# Mutations in a nanobody designed against putative glutaredoxin.1

The target is putative glutaredoxin.1 from Candidatus Dojkabacteria.

Target sequence: MNVRDDITKITMYSTSWCGDCVRARMFFDRFKIDYIEVDIEEQPDAEMVMRQLSGGRRSVPTIHIEYKDNAPADLLIEPDFNELAKTFLL

Starting nanobody, numbered sequentially like the target: QVQLVESGGGLVQPGRSLRLSCAASGYDLSYVRMAWYRQAPGKQRELVASIRSSGDTNYADSVKGRFTISRDNGKNTVYLQMNSLKPEDTAVYYCNVYDFDYWGQGTQVTVSS

This is the structural model for those sequences.
Amino acid sequence: MNVRDDITKITMYSTSWCGDCVRARMFFDRFKIDYIEVDIEEQPDAEMVMRQLSGGRRSVPTIHIEYKDNAPADLLIEPDFNELAKTFLL
Amino acid sequence: QVQLVESGGGLVQPGRSLRLSCAASGYDLSYVRMAWYRQAPGKQRELVASIRSSGDTNYADSVKGRFTISRDNGKNTVYLQMNSLKPEDTAVYYCNVYDFDYWGQGTQVTVSS
Repeated sequence: MNVRDDITKITMYSTSWCGDCVRARMFFDRFKIDYIEVDIEEQPDAEMVMRQLSGGRRSVPTIHIEYKDNAPADLLIEPDFNELAKTFLL
Repeated sequence: QVQLVESGGGLVQPGRSLRLSCAASGYDLSYVRMAWYRQAPGKQRELVASIRSSGDTNYADSVKGRFTISRDNGKNTVYLQMNSLKPEDTAVYYCNVYDFDYWGQGTQVTVSS
């Protein structure tokens, strides 16, 4: 399974008590996708940043995806496995 | 520190209704997808209903049209409204964060004539 190669940064806003977050971590680990995890309960401004990205949504996981050549970023909110696979795999 | 407490179970006749509640402490449920599961004697635990933080819901085929999952983020509480109850709905019902490996005591629902 080939991972897309046009991503420059992945940031996952998460909490420890979140099944969808566990699934996303397992997906990234399985396919060896590097990402930055930001726990919104542990970092004072992180929830606000997450909500600004999502237009006010207070959802975890929220996964912010930045691309090469200043292409518009994407955002995944509470993705399931199929949505993760469609987004990150070729 | 995080605690989920289910309540509202009981013994009811077929065709009647019950409303289950799941109250949380130590964690803000509004961030996450929540779910109700059930386990009948001798069977595996099964997903009954889920609700995303957006409010989007999903239901097992066996309960569609009869059960409604909802949330009240102001009370940090999730509900399962169970209408038109049948004997096959008899089970221990568990509230949990969707697809998370934590299981409390649950609440017993018994539907018997």

All structures and binding effects described here are computed predictions, not measurements.

(1) Tyr27Ser/Tyr31His, in the nanobody's CDR1, is predicted to diminish binding greatly. Originally, Tyr27 hydrogen-bonds to target Thr15 and the Trp17 backbone, packing against both and Glu41. Tyr31 lies against target Ile40, Glu47 and Arg58, hydrogen-bonds to Glu47 and pairs backbones with Val60. The variant has no reliable pose, and the mutations' effects cannot be separated.

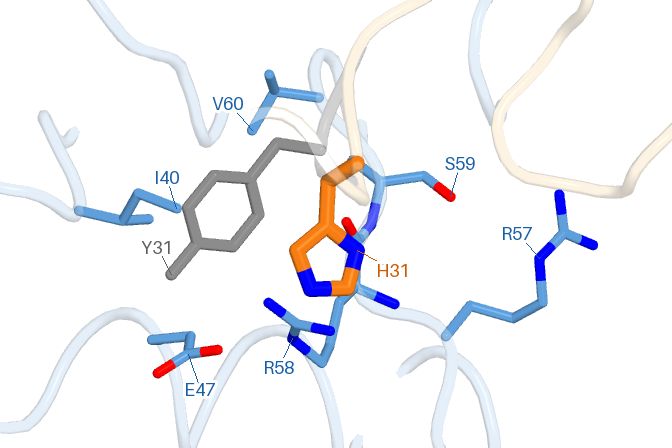
Tyr31His overlaid on the earlier pose near target Ile40, Glu47, Arg58 and Val60, with the old side chain gray, the new one orange and target residues blue. Dashes in these pictures mark polar contacts in a single prediction; the text follows the consensus of the predictions, so the two can differ.

(2) With Arg52Asn in CDR2, the modelled interface deteriorates sharply. Arg52 hydrogen-bonds to the backbone of target Glu78, whereas Asn52 makes no consistent contact and the nanobody docks differently. Asparagine is probably too short to reach this target loop.

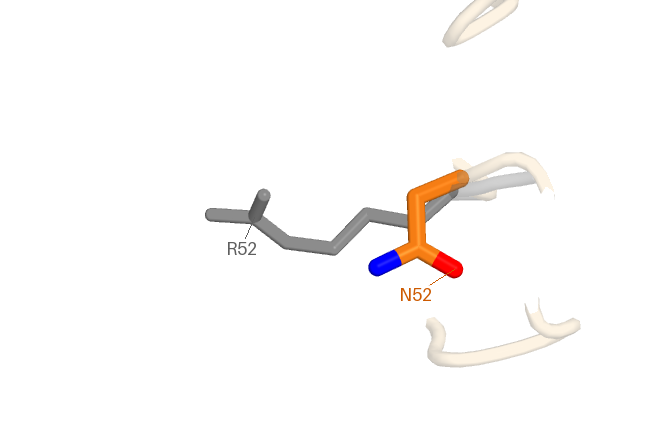
Arg52Asn, with the old binder overlaid on the new pose and no target residue close enough to draw.

(3) Tyr98Gly/Phe100Arg, in CDR3, reduces predicted binding. Position 98 only grazes the target either way, while Arg100 keeps phenylalanine's packing on target Trp17 but not on Gly19. Nanobody Val97 also loses target Cys18, whose backbone gains a hydrogen bond from Tyr27. Poorer packing or glycine's flexibility could be responsible.

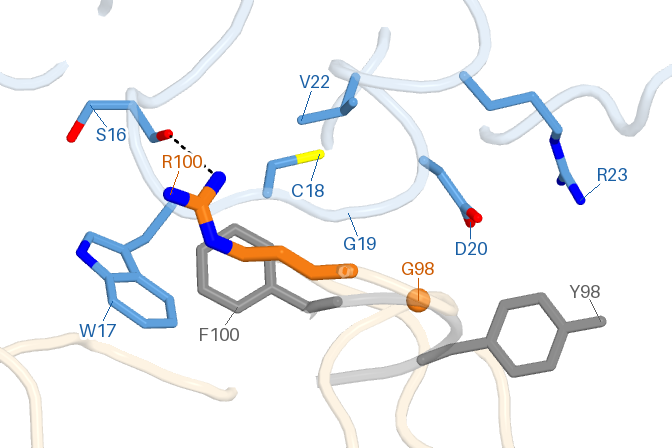
Tyr98Gly/Phe100Arg beside target Trp17, Cys18, Gly19, Asp20 and Arg23.

(4) Tyr31Arg is predicted to bind far more weakly. No dependable pose emerges to show what replaces tyrosine's contacts. Although arginine could in principle pair with target Glu47, it may sit poorly between the hydrophobic Ile40 and the positive Arg58.

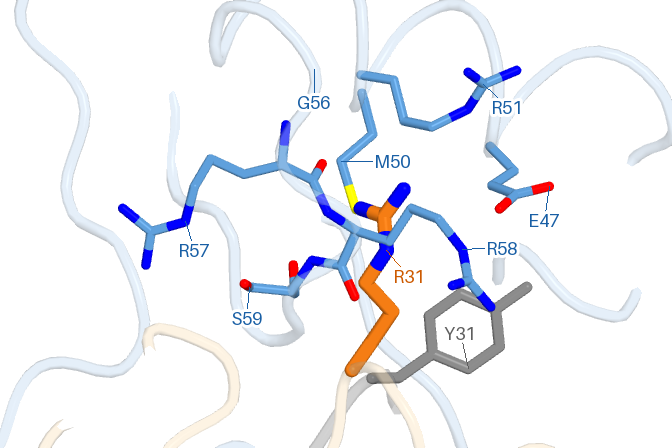
Tyr31Arg overlaid on the earlier pose near target Glu47, Met50, Arg57 and Arg58.

(5) Predicted binding is much reduced by Tyr98Met/Asp99Phe in CDR3. Tyr98 has only marginal contact, but Asp99 forms a salt bridge with target Arg23 that phenylalanine cannot make. With paired mutations and an uncertain pose, the cause remains open.

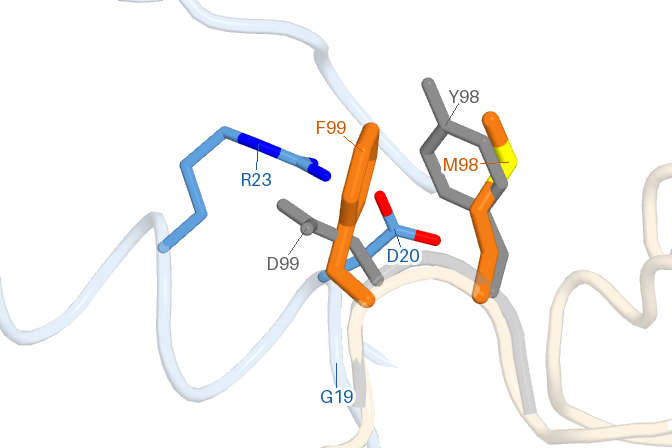
Tyr98Met/Asp99Phe overlaid on the earlier pose near target Gly19, Asp20 and Arg23.

(6) Arg33Ser, in CDR1, is predicted to diminish binding severely. Arg33 forms a salt bridge with target Asp20, despite the nearby positive Arg23, and its backbone hydrogen-bonds to Glu78. The variant cannot be placed with confidence, which suggests that the charge pair helps anchor the nanobody.

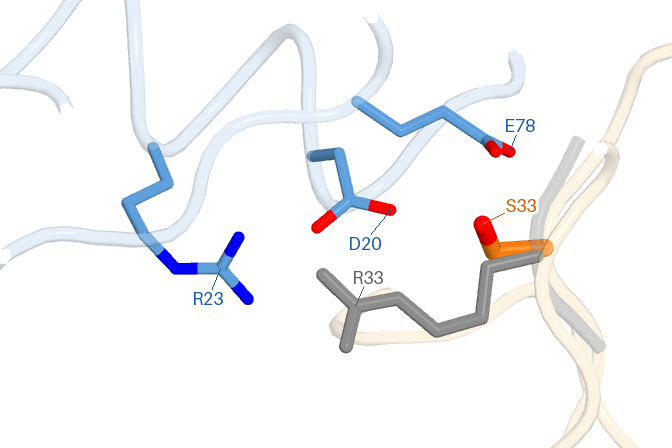
Arg33Ser overlaid on the earlier pose near target Asp20, Arg23 and Glu78.

(7) The modelled interface deteriorates greatly with Ser53Arg/Asp99Ser, in CDR2 and CDR3. Ser53 fits against target Ser59 and hydrogen-bonds to both Ser59 and Glu78. Arginine may be too bulky there, but Ser99 also gives up the charge that pairs with target Arg23. No reliable pose is available to distinguish these explanations.

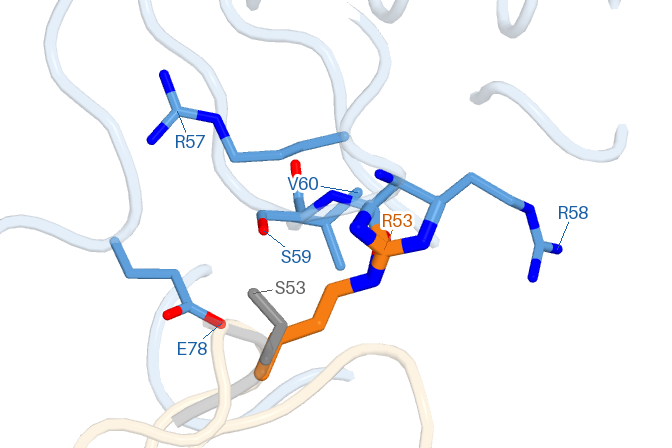
Ser53Arg beside target Arg58, Ser59, Val60 and Glu78.

(8) Phe100Tyr leaves predicted binding essentially unchanged. Both rings pack against target Trp17 and Gly19, so the added hydroxyl seems tolerated but unused. The starting sequence remains the best design so far.

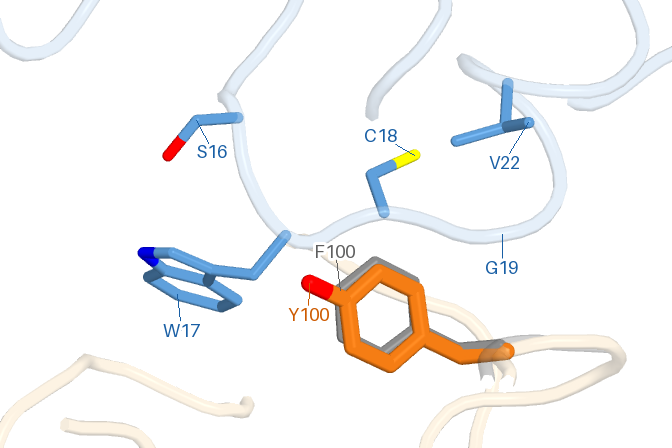
Phe100Tyr beside target Trp17, Gly19 and Val22.

(9) Arg52His/Tyr102Trp is predicted to bind much more weakly. The mutations replace the arginine that reaches the target's Glu78 backbone and enlarge a CDR3 ring that rests on target Trp17. The pose is unresolved. Histidine may lack reach, like asparagine, though Trp102 could also contribute.

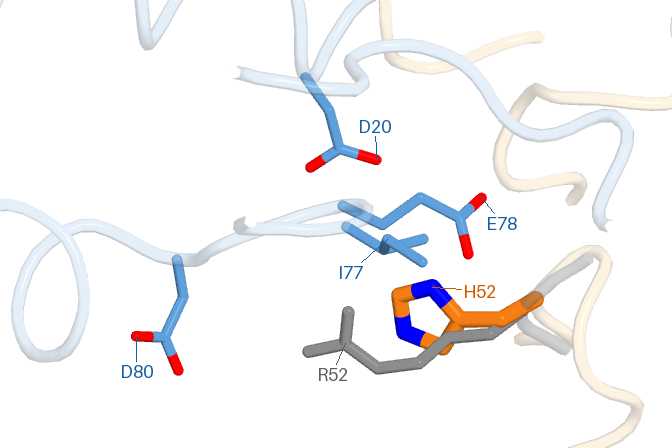
Arg52His overlaid on the earlier pose near target Asp20, Glu78 and Asp80.

(10) Tyr27Lys/Arg52Lys is predicted to boost binding and becomes the best design so far. Lys27 gives up tyrosine's hydrogen bonds but still packs on target Trp17 and forms a salt bridge with Glu41. Lys52 keeps the hydrogen bond to the target's Glu78 backbone and adds packing on that residue, while nanobody Phe100 loses contact with Gly19. Long, positive side chains plausibly suit both acidic sites, but neither mutation is tested alone.

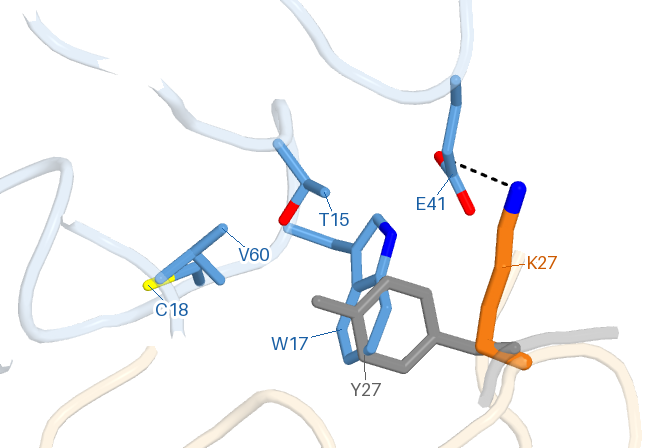
Tyr27Lys beside target Thr15, Trp17 and Glu41.

(11) With Arg33Glu/Tyr98Glu, predicted binding is greatly reduced. Glu33 packs against target Asp20, replacing a salt bridge with like charges. Glu98 trades packing on target Arg23 for a salt bridge, but also lies near Asp20. Repulsion from Asp20 probably outweighs both that bridge and a hydrogen bond from the Glu33 backbone to target Glu78.

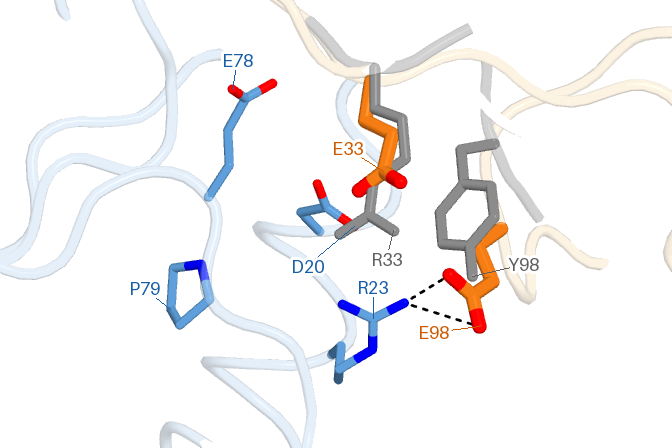
Arg33Glu/Tyr98Glu beside target Asp20, Arg23 and Glu78.

(12) Tyr98Glu alone is predicted to diminish binding. Tyrosine's packing on target Arg23 disappears, and the glutamate sits near Asp20 with no salt bridge to compensate. The loss is smaller than in the preceding variant, suggesting that the charge reversal at position 33 carries its own cost.

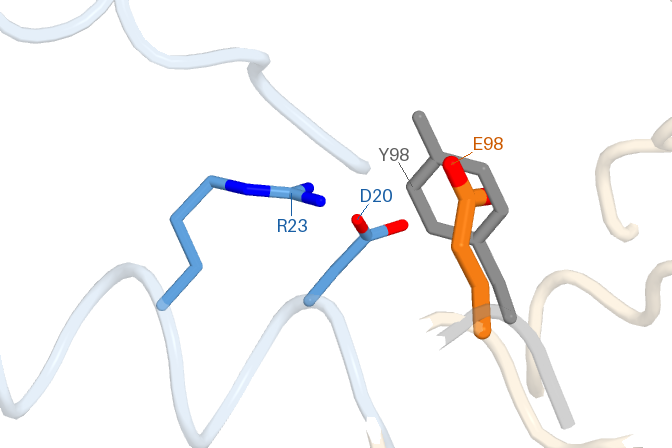
Tyr98Glu beside target Asp20 and Arg23.

(13) Leu29Gln, in CDR1, makes little difference to predicted binding. Glutamine packs on target Trp17, which leucine only brushes, and the nanobody's Tyr98 backbone gains a hydrogen bond to target Arg23. These extra contacts bring no evident benefit, and Leu29 stays.

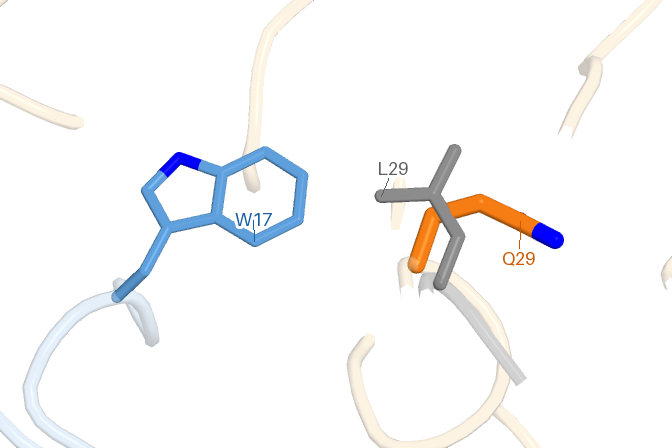
Leu29Gln beside target Trp17.

(14) Ser30Gln/Lys52Ser makes the modelled interface deteriorate sharply. Ser30 in CDR1 hydrogen-bonds to target Arg58 and Lys52 engages Glu78, whereas the variant yields no trustworthy pose. This fits a need for length at position 52, although Gln30 may share responsibility.

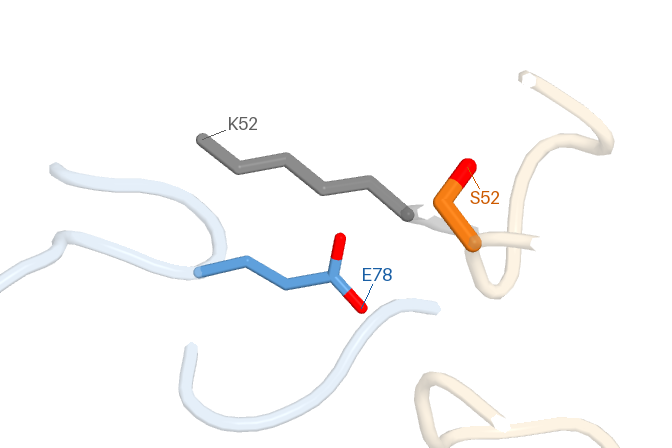
Lys52Ser beside target Glu78.

(15) With Val97Thr in CDR3, the modelled interface improves, and this variant becomes the best design so far. Valine packs on target Trp17 and Cys18. Threonine keeps the Trp17 packing, hydrogen-bonds to that residue's backbone and makes a backbone-to-backbone hydrogen bond with Gly19. Nanobody Phe100 regains Gly19 and the Tyr98 backbone bonds to target Arg23, while Asp99 loses its salt bridge. A hydroxyl on a valine-sized side chain appears to suit the target's exposed loop backbone.

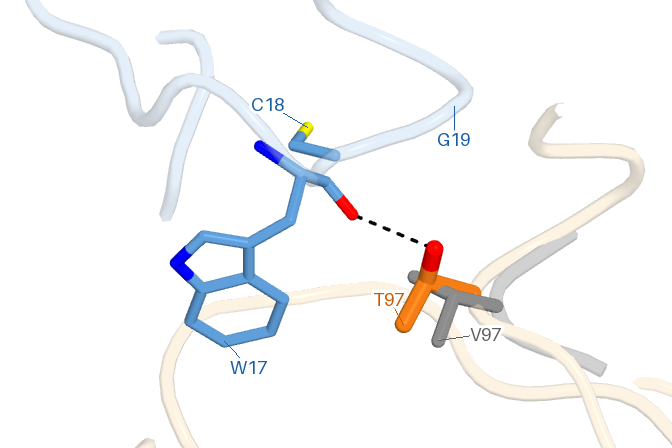
Val97Thr beside target Trp17, Cys18 and Gly19.

(16) Predicted binding is about unchanged by Tyr31Leu/Thr97Val. Leu31 retains packing on target Ile40 and Arg58 and the backbone pairing with Val60, and adds Trp17, but loses tyrosine's contacts with Glu47 and Met50. Val97 exchanges threonine's hydrogen bonds for packing on target Cys18. Hydrophobic contact may offset the lost polar bonds. Neither mutation is carried forward.

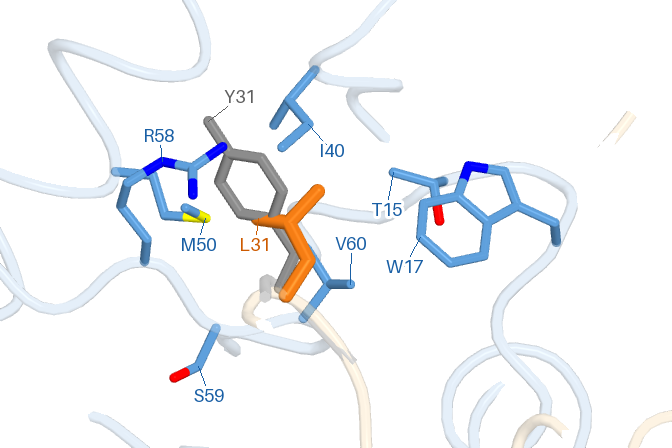
Tyr31Leu beside target Trp17, Ile40, Met50, Arg58 and Val60.

(17) Tyr98Asn/Asp99Asn is predicted to bind more weakly. Asn98 keeps the backbone hydrogen bond to target Arg23 but not the packing. Asn99 packs on target Trp17 and bonds to its backbone, and nanobody Arg33 and Tyr102 gain packing on Asp20 and Trp17, respectively. However, Phe100 loses target Trp17, Gly19 and Val22, so the lost aromatic packing probably outweighs the gains.

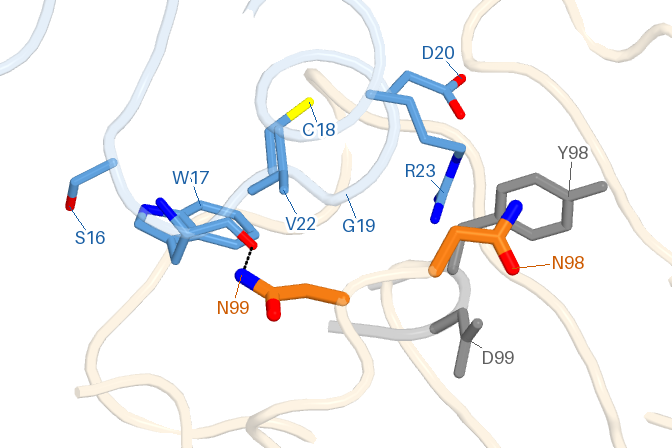
Tyr98Asn/Asp99Asn beside target Trp17, Gly19, Val22 and Arg23.

(18) Tyr31Leu alone, with Thr97 retained, greatly reduces predicted binding. Leucine cannot reproduce tyrosine's hydrogen bond to target Glu47, and no reliable pose is found. Its tolerance in variant 16 therefore seems to depend on Val97, a coupling that the contacts do not explain.

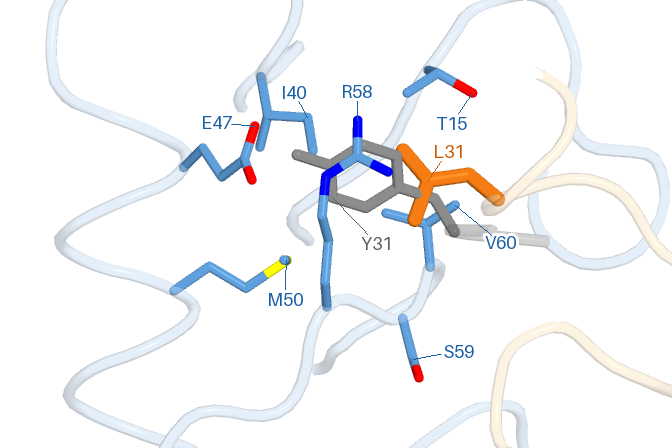
Tyr31Leu overlaid on the earlier pose near target Ile40, Glu47, Met50 and Arg58.

The best design overall is variant 15, carrying Tyr27Lys/Arg52Lys/Val97Thr. It is predicted to bind much more tightly than the starting nanobody, through a confidently modelled interface.

Final sequence: QVQLVESGGGLVQPGRSLRLSCAASGKDLSYVRMAWYRQAPGKQRELVASIKSSGDTNYADSVKGRFTISRDNGKNTVYLQMNSLKPEDTAVYYCNTYDFDYWGQGTQVTVSS

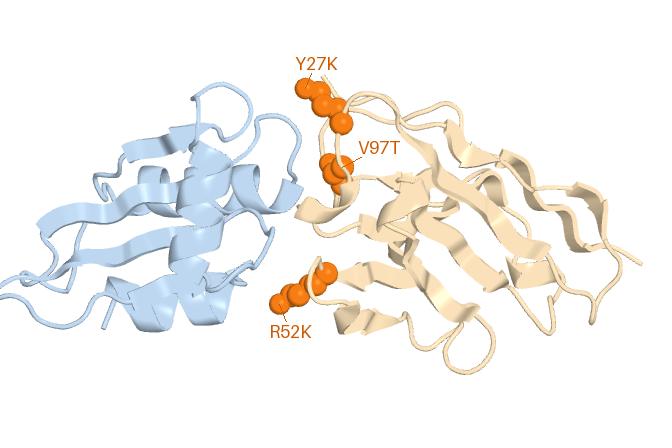
The final complex, with the target pale blue, the nanobody pale orange and the mutated side chains as orange spheres.

The predictions favor a binder that surrounds target Trp17 with packing, here from framework Val2, from Lys27, Leu29 and Val32 in CDR1, and from Thr97 and Phe100 in CDR3. Phenylalanine or tyrosine serves at position 100, while threonine at 97 adds hydrogen bonding to the target loop. Tyr31 is the most dependable choice against target Ile40, Glu47, Met50 and Arg58, combining a broad ring with a hydroxyl, and Tyr98 packs on target Arg23.

Around these contacts, the models favor long, positive side chains facing the target's acidic residues: Lys27 at Glu41, Arg33 at Asp20 and Lys52 at Glu78. The final design also retains small polar residues, with Asp28 and Ser30 engaging target Arg58 and Ser53 bonding to Ser59 and Glu78, though none is tested alone. The predictions argue against negative charge near target Asp20, shorter side chains at binder positions 33 and 52, arginine at 31 or leucine there alongside Thr97, and CDR3 changes that sacrifice aromatic packing.